The target is a RimJ/RimL family protein N-acetyltransferase from Streptomyces, and the sequence used may be a single domain of it. The site combines a helical patch, neighbouring strands and adjoining loops, and the binder is an antibody Fv.

Target sequence: MASGACRSLARWAFDDAGLFRLELGHRVNNPASCRVAGAAGFAVEGLQRQKLEYDGVRHDVETHARLATDPEPAEAGRPARPPAT

Starting Fv: VH: EVQLVQSGAEVKKPGESLKISCKASGYTFTRYRMGWVRQMPGKGLEWMGIIYINNGGTRYSPSFQGQVTISADKSISTAYLQWSSLKASDTAMYYCARINQYYPGLEYWGQGTLVTVSS VL: DIQMTQSPSSLSASVGDRVTITCQASQDIDDYLNWYQQKPGKAPKLLIYDADYLETGVPSRFSGSGSGTDFTLTISSLQPEDIATYYCQQDENTTLFTFGQGTKVEIK

Predicted complex (target, then binder):
Amino acid sequence: MASGACRSLARWAFDDAGLFRLELGHRVNNPASCRVAGAAGFAVEGLQRQKLEYDGVRHDVETHARLATDPEPAEAGRPARPPAT
Amino acid sequence: EVQLVQSGAEVKKPGESLKISCKASGYTFTRYRMGWVRQMPGKGLEWMGIIYINNGGTRYSPSFQGQVTISADKSISTAYLQWSSLKASDTAMYYCARINQYYPGLEYWGQGTLVTVSS
Amino acid sequence: DIQMTQSPSSLSASVGDRVTITCQASQDIDDYLNWYQQKPGKAPKLLIYDADYLETGVPSRFSGSGSGTDFTLTISSLQPEDIATYYCQQDENTTLFTFGQGTKVEIK
């Protein structure tokens, strides 16, 4: 569900808004967001040290990107499993 | 064809330094993360740490923080694992492995580098 | 720190047998678990990711299941080439993994 929404937004951003590069990041302890990004064709690019803070704890952020020239997710990545309910 | 070719076996004495290498070919080196895994003789696999080749970010398993250094040279598509002072307990097989771009699976592995540290 | 416990530590089975290996996490890791095969004298090979997705080129006799804390790798019909040690690995944190201690599978 979330990866499908992310793919649809990316398609709109490339085709209608004319953007070339999309980025997203997630805390390294948020694997659900990692899988959503991967299933939407966003490849991992880097690590941002201690970028986010929640409840006094700092977290690393893993960054992903997808370019307008990258293959569609069905060609480049593996389908994400839906999150468990 | 993706290949990870590791440097040859090493025989060292305690206290010596060592840097082993993992040369990547068949893909764009900077687009993937690389991990290092230790396997002590007759034992299981142990995660050591990761490098994000693109920006050089590293993270280590707590057991290895401060014990080893992970690095890379983008110009020759090579990742490194380094000790400043070896111990006998560092005797093990060491693997490099490429992490998939879209999920954190170790999809391609080097052949391993056997490090023997004897007093 | 997430501990991964595999059982059994070793097993012997005949060609054609159904083999089941289990992996238990010390805390809920949803389905963020991978399985690896290491044949004697070789580097490990990724078999399964996200608990139940087969990696490309992996024979369909391999399957994974489970979520939360309890996971299973199944070989529906054991073949001679499946002699190996099998490892589970959690990736709840995308930079900090933990392997199980391994399960050695032998042909009887």

Residues are numbered sequentially along each chain, not by an antibody convention. All structures and outcomes here are computed, and none reflects a measured affinity. Each design is compared with the parent sequence, meaning the best one so far.

The first design carries light-chain Y32G in CDR-L1, where tyrosine lies against target P31, A32 and R35 and hydrogen-bonds to the A32 backbone. The mutation is worth a look, because it leaves predicted binding about the same. Glycine only grazes R35, but light-chain D30 gains a salt bridge to that arginine, which may offset the missing ring. The parent sequence is retained.

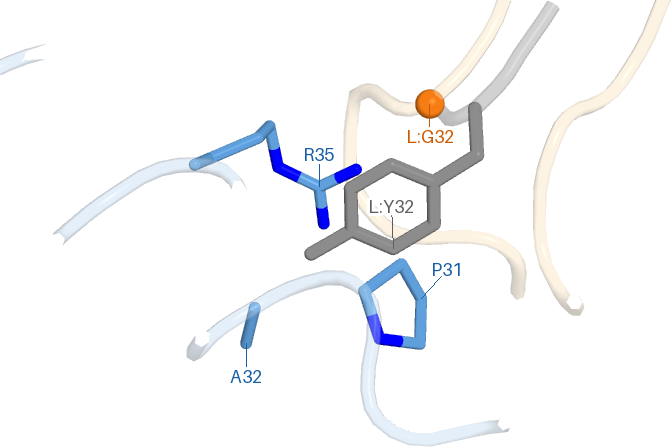
Light-chain Y32G near target P31, A32 and R35, with the old side chain in gray, the new one in orange and target residues in blue. The close-ups each come from a single predicted structure, whose polar contacts are dashed; the text follows the consensus of the predictions, so the two can differ.

Light-chain D52E lengthens a CDR-L2 side chain that forms a salt bridge with target R81. Should this mutation be made, recognition of the target is predicted to continue essentially unaltered. Glutamate finds no stable partner, and light-chain D31 also stops packing against R81, suggesting that this arginine contributes little. The mutation is not kept.

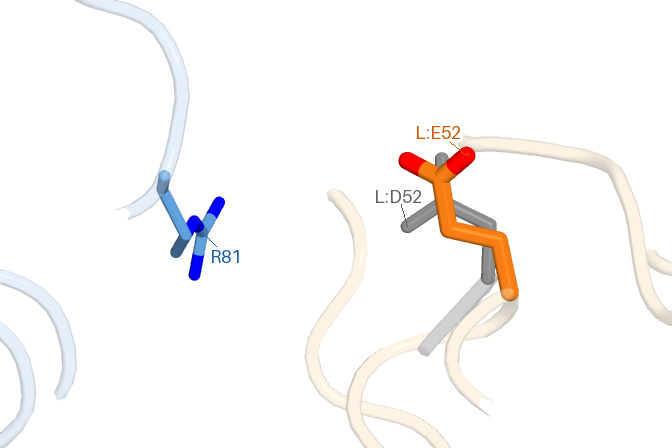
Light-chain D52E near target R81.

Heavy-chain Y102F removes the hydroxyl from a CDR-H3 ring that rests on target G38, G41, F42, A43, A76 and G77. When it comes to this mutation, modelled binding stays about where it was. Phenylalanine covers the same residues, so the hydroxyl appears dispensable on this largely nonpolar, glycine-rich surface. The parent sequence keeps its tyrosine.

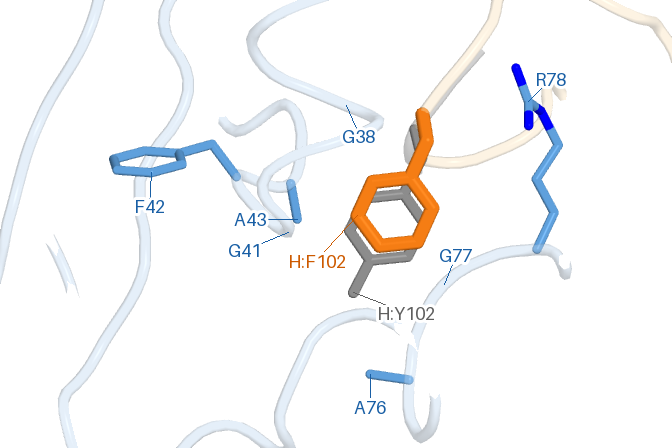
Heavy-chain Y102F with target G38, G41, F42, A43 and nearby residues.

In light-chain Y49Q/T94V, the framework tyrosine being replaced leans on target R78. The CDR-L3 threonine touches target C34, hydrogen-bonds to E62 and shares a backbone hydrogen bond with V28. With Y49Q/T94V, predicted binding improves. Light-chain Q49 still meets R78, while V94 keeps the backbone bond, gives up the bond to E62 and packs against both V28 and C34. Valine has nearly the shape of threonine and plausibly suits these nonpolar neighbours better, although the two mutations are not separated. Both enter the parent sequence.

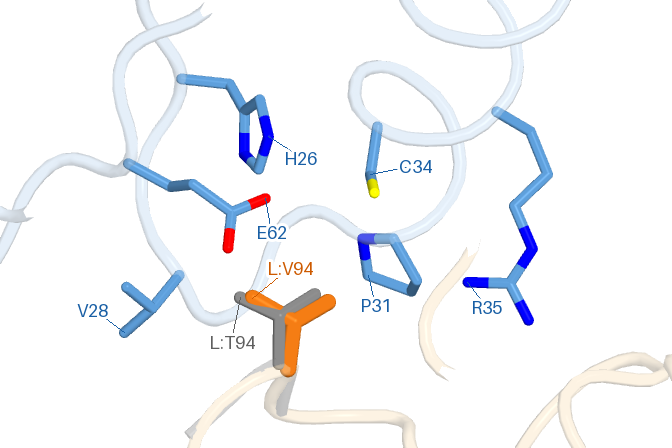
Light-chain T94V among target H26, V28, P31, C34, R35 and E62.

Light-chain E92Y/V94T/F97W alters CDR-L3, where E92 touches target P31, V94 sits against target V28 and C34, and F97 has no persistent target contact. The combination merits a look, because it is predicted to impair binding. Light-chain Y92 stays on P31 and W97 makes no lasting contact, while T94 still hydrogen-bonds to the V28 backbone but no longer packs on C34. This fits a preference for valine at position 94, though the bulkier tryptophan could also disturb the loop. The design is set aside.

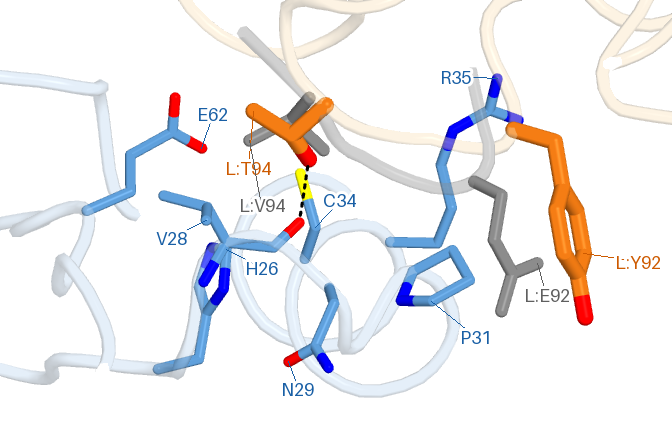
Light-chain V94T and E92Y with target V28, P31, C34, E62 and their neighbours.

Heavy-chain R33S/Y52H is combined with light-chain E92L. Heavy-chain R33 contacts target V44 and forms a salt bridge with E62, and heavy-chain Y52 lies across V44, G46 and L47 and hydrogen-bonds to the same glutamate. Light-chain E92 touches target P31. Should these mutations be made, recognition is predicted to deteriorate sharply. The complex cannot be placed reliably, so no new contacts can be described. Replacing both heavy-chain partners of E62 is a likely cause, but no mutation is isolated, and none is kept.

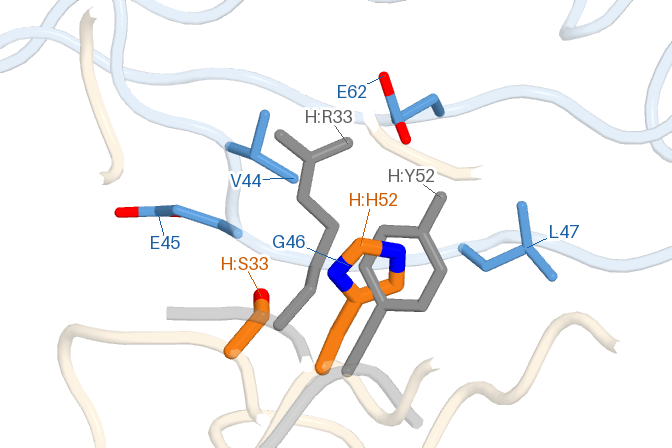
Heavy-chain Y52H and R33S with target V44, E45, G46, L47 and E62.

Heavy-chain Y103T with light-chain Y32K/D91F replaces residues around target R35. Heavy-chain Y103 packs against R35 and R78, light-chain Y32 covers P31, A32 and R35, and light-chain D91 forms a salt bridge with R35. As for this combination, computed binding stays roughly level. Heavy-chain T103 loses touch with the target, light-chain K32 and F91 both rest on P31, and the lysine brings positive charge close to R35. New salt bridges from light-chain D31 to R35 and from light-chain D52 to R78 may compensate. The parent sequence stands.

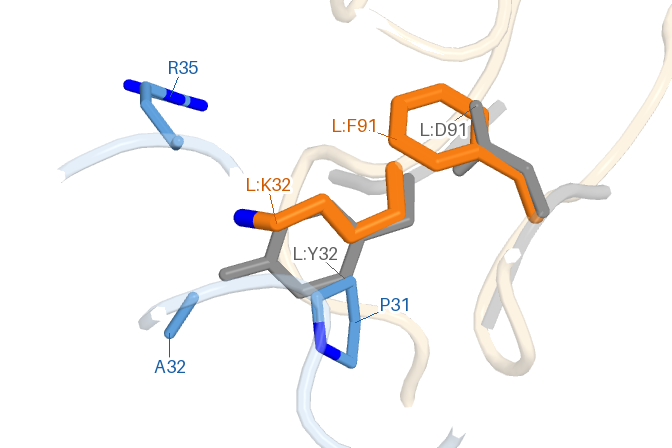
Light-chain Y32K and D91F with target P31, A32 and R35.

Heavy-chain G57V adds a side chain at a CDR-H2 position that makes no consistent target contact. With G57V, modelled binding improves. The valine packs against target L47 and R49, and light-chain T95 now reaches L47 too. A small branched side chain probably helps by covering exposed leucine surface. As the only mutation in this design it can be credited with the gain, and it joins the parent sequence.

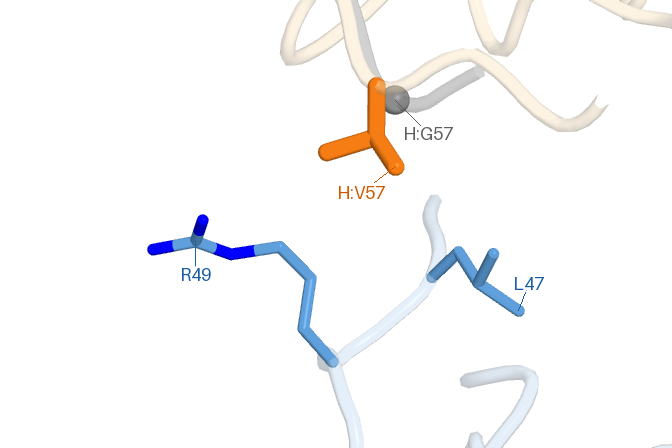
Heavy-chain G57V beside target L47 and R49.

Heavy-chain Y102H/Y103S replaces adjacent CDR-H3 tyrosines. Y102 covers target G38, G41, F42 and A43, while Y103 contacts target R35, G38, G77 and R78 and hydrogen-bonds to the A39 and R78 backbones. The pair deserves attention, because it impairs predicted binding. Heavy-chain H102 touches G38 and A39 and bonds to the G38 backbone, and S103 bonds to R35. Heavy-chain Q101 loses its packing on A43 and its backbone-to-backbone bond with target V44, though it still bonds to that backbone in another way. The new polar contacts apparently do not replace the broad aromatic coverage, and the mutations are dropped.

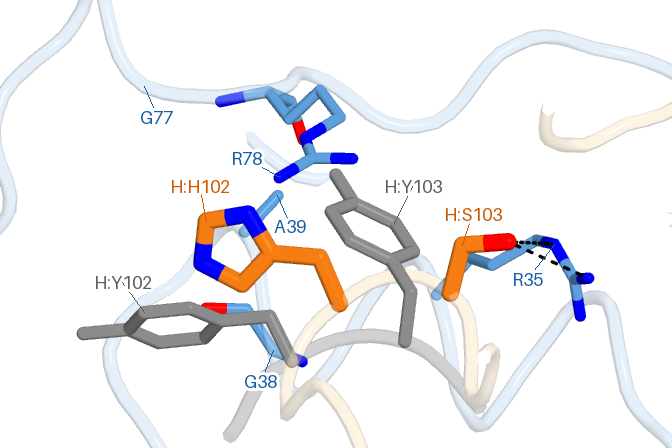
Heavy-chain Y102H and Y103S with target R35, G38, A39, G77 and R78, the old binder being superimposed on the new pose.

Heavy-chain R59Y is paired with light-chain N93Y. The arginine packs against target L47 and forms a salt bridge with D60, and the asparagine touches target V28. Should both be replaced in this way, recognition is expected to deteriorate. Heavy-chain Y59 meets V28 and L47 and hydrogen-bonds to D60, while light-chain Y93 lies on N29 and P31. The pose shifts, costing the contact of heavy-chain Y52 with V44 and the bond from light-chain Y32 to the A32 backbone. The added rings may be too bulky for the previous arrangement, and neither is kept.

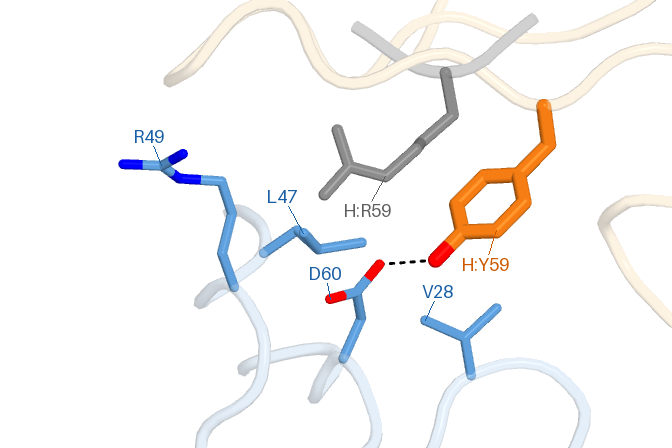
Heavy-chain R59Y with target V28, L47, R49 and D60.

Another design joins heavy-chain R59T/G105L to light-chain E92Y. Heavy-chain R59 engages target L47 and D60, heavy-chain G105 has no regular target contact, and light-chain E92 touches target P31. When it comes to this set, predicted binding gets better. Heavy-chain T59 remains on L47 without the salt bridge, which therefore seems unnecessary, and L105 stays off the target. Light-chain Y92 lies on P31, which light-chain V94 now also reaches. Aromatic rings pack well against proline, but E92Y also appeared in a design predicted to be weaker, so the gain belongs to the set. All three mutations are carried forward.

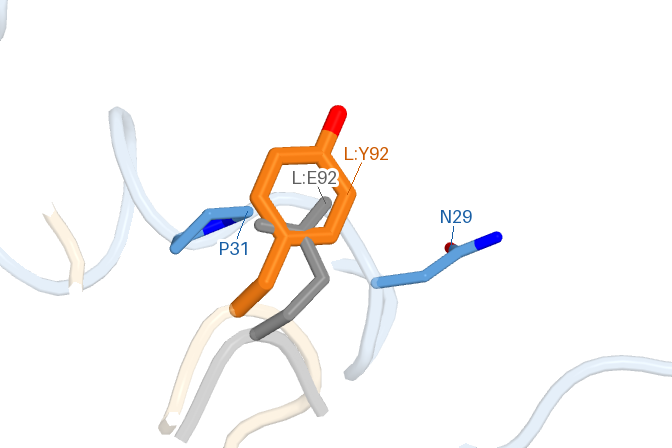
Light-chain E92Y near target N29 and P31.

Light-chain Y32D/Y92L/V94I changes residues surrounding target P31, which all of them touch. Y32 also meets target R35 and the A32 backbone, and V94 meets target V28 and C34. With these mutations, modelled binding weakens greatly. Light-chain D32 gains a salt bridge to R35 and, like L92, still touches P31. Light-chain I94 keeps the backbone bond to V28 but packs on V28 and E62, leaving P31 and C34. The salt bridge may be poor compensation for the lost rings and the altered fit at position 94. The parent sequence is unchanged.

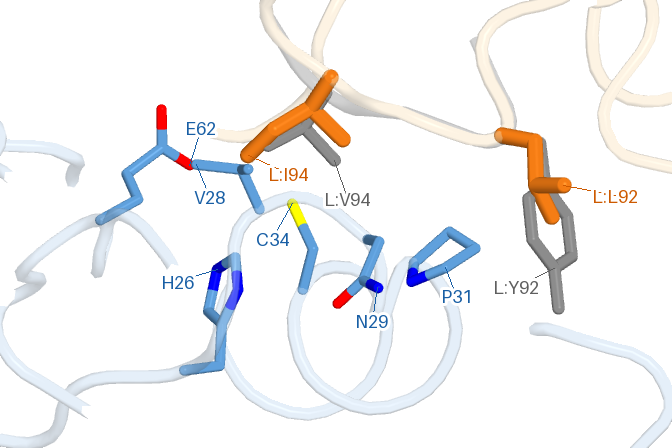
Light-chain V94I and Y92L with target V28, P31, C34, E62 and their neighbours.

Heavy-chain N54L/I99P is combined with light-chain D91N. Heavy-chain N54 hydrogen-bonds to the backbone of target E45, heavy-chain I99 has no sustained target contact, and light-chain D91 by now only brushes target P31. The combination is worth examining, because it improves computed binding. Heavy-chain L54 scarcely reaches E45, P99 remains away from the target, and light-chain N91 merely brushes P31, while light-chain V94 adds packing against target E62. These contacts do not explain the gain, although proline might stiffen CDR-H3. The design becomes the parent sequence.

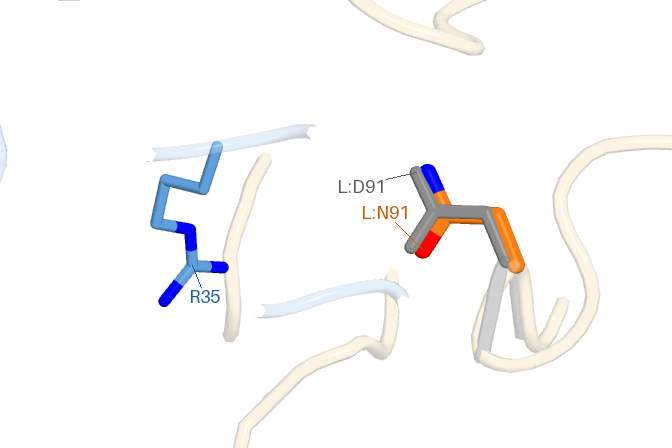
Light-chain D91N near target R35.

In light-chain Y32R/Y92M/V94H, both tyrosines being replaced lie on target P31, with Y32 also contacting R35 and the A32 backbone. Light-chain V94 is surrounded by target H26, V28, P31, C34 and E62. Should these mutations be made, recognition is predicted to deteriorate markedly. Light-chain R32 and M92 remain on P31, but the arginine places like charge near R35. Light-chain H94 hydrogen-bonds to E62 and no longer packs on H26, and light-chain N93 leaves V28. Repulsion and a larger, polar residue at position 94 may both contribute, though lysine at position 32 was tolerated in another setting. None of the mutations is retained.

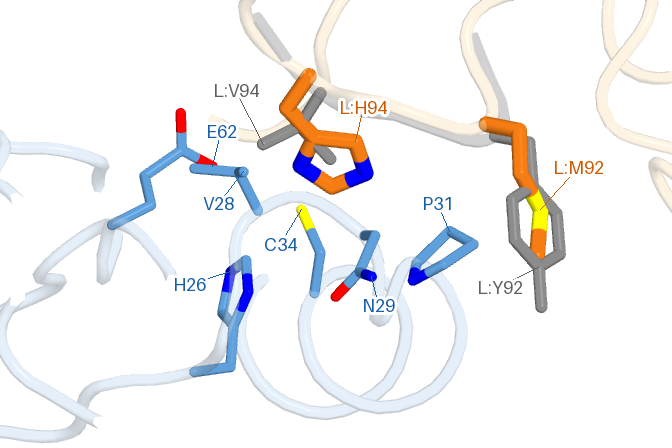
Light-chain V94H and Y92M with target H26, V28, P31, C34, E62 and N29.

Heavy-chain Y102R accompanies light-chain E55G/N93I. Heavy-chain Y102 spans target G38, G41, F42 and A43, light-chain E55 has no stable target contact, and light-chain N93 touches target V28. For this design, predicted binding gets worse. Heavy-chain R102 bonds to the G38 backbone and packs on G38 and G41 but leaves F42 and A43. Light-chain I93 meets N29 instead of V28, and G55 makes no steady contact. Reduced coverage at position 102 and the change at position 93 are both plausible causes, and the design is discarded.

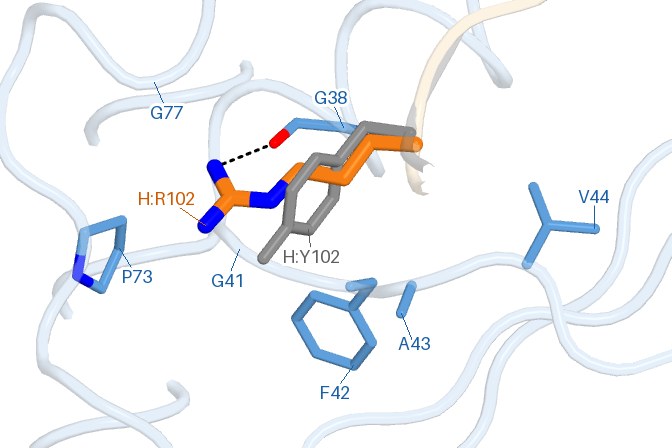
Heavy-chain Y102R with target G38, G41, F42, A43 and nearby residues.

Heavy-chain Q101Y is paired with light-chain N93W. The glutamine packs on target A43 and shares a backbone hydrogen bond with V44, and the asparagine contacts target V28. With this pair, computed binding weakens. Heavy-chain Y101 keeps those interactions and adds target P82, while light-chain W93 touches V28 and N29. The contacts offer no clear explanation, though every design that replaces light-chain N93 is predicted to be weaker. The parent sequence is kept.

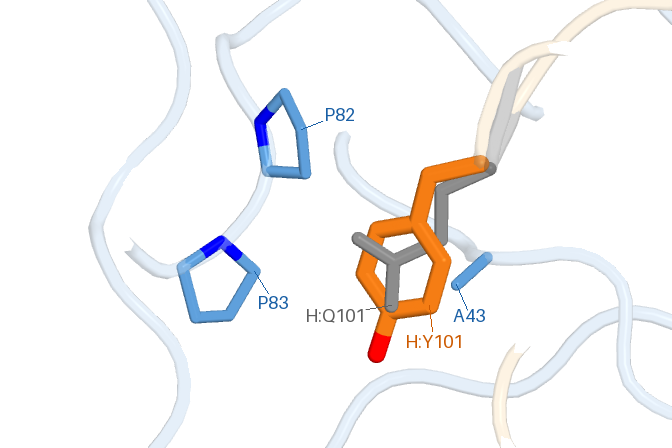
Heavy-chain Q101Y with target A43, P82 and P83.

Light-chain D31E/Y32R/Y92L replaces an aspartate that forms a salt bridge with target R35, together with the tyrosines on target P31, of which Y32 also contacts R35 and the A32 backbone. The set is worth a look, because it is predicted to impair binding. Light-chain E31 preserves the salt bridge and R32 and L92 still touch P31, but the A32 bond is gone and R32 sits near the like-charged R35. Loss of the rings and repulsion may each play a part. The decline is smaller than in the related designs that also replace light-chain V94, which hints at the value of that valine. The mutations are not adopted.

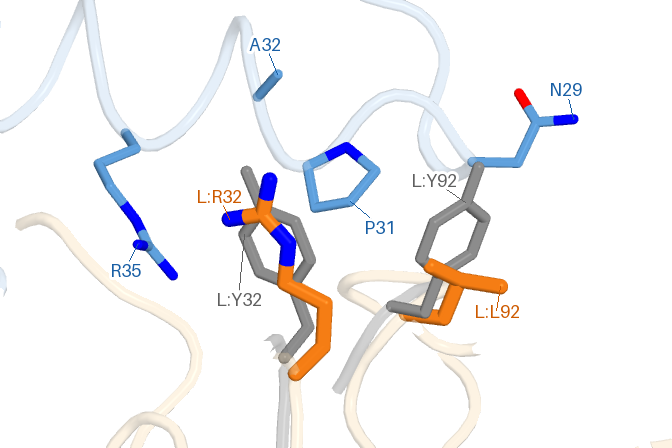
Light-chain Y32R and Y92L with target N29, P31, A32 and R35.

The best design overall carries heavy-chain N54L/G57V/R59T/I99P/G105L and light-chain Y49Q/D91N/E92Y/T94V. It is predicted to bind far better than the starting Fv, and its interface is modelled with confidence.

Final Fv: VH: EVQLVQSGAEVKKPGESLKISCKASGYTFTRYRMGWVRQMPGKGLEWMGIIYILNGVTTYSPSFQGQVTISADKSISTAYLQWSSLKASDTAMYYCARPNQYYPLLEYWGQGTLVTVSS VL: DIQMTQSPSSLSASVGDRVTITCQASQDIDDYLNWYQQKPGKAPKLLIQDADYLETGVPSRFSGSGSGTDFTLTISSLQPEDIATYYCQQNYNVTLFTFGQGTKVEIK

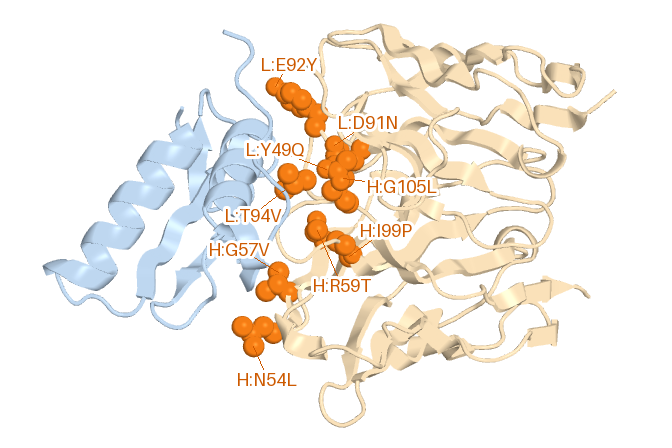
The whole final complex, with the target in pale blue, the binder in pale orange and side chains that differ from the start as orange spheres.

Along the target strands, the predictions favor keeping heavy-chain R33 and Y52 as partners for V44 and E62, and the backbone bond from heavy-chain Q101 to V44. They favor valine at heavy-chain position 57 to cover target L47 and R49, the only gain traced to a single mutation, while threonine suffices at position 59. The target surface from G38 to A43 appears to want tyrosine or phenylalanine at heavy-chain position 102.

On the helical side, the predictions favor a compact, nonpolar valine at light-chain position 94, against target V28 and C34, with asparagine at position 93. The best design also places light-chain Y32 and Y92 on target P31 and pairs light-chain D31 and D50 with target R35, although Y32 alone can be removed from the starting Fv at little predicted cost. Changes to avoid, all inferred from combined mutations, are replacing heavy-chain R33 and Y52 together, histidine or arginine at heavy-chain position 102, larger or more polar residues at light-chain position 94, bulky residues at light-chain position 93, and exchanging both tyrosines on P31 for charged and aliphatic side chains.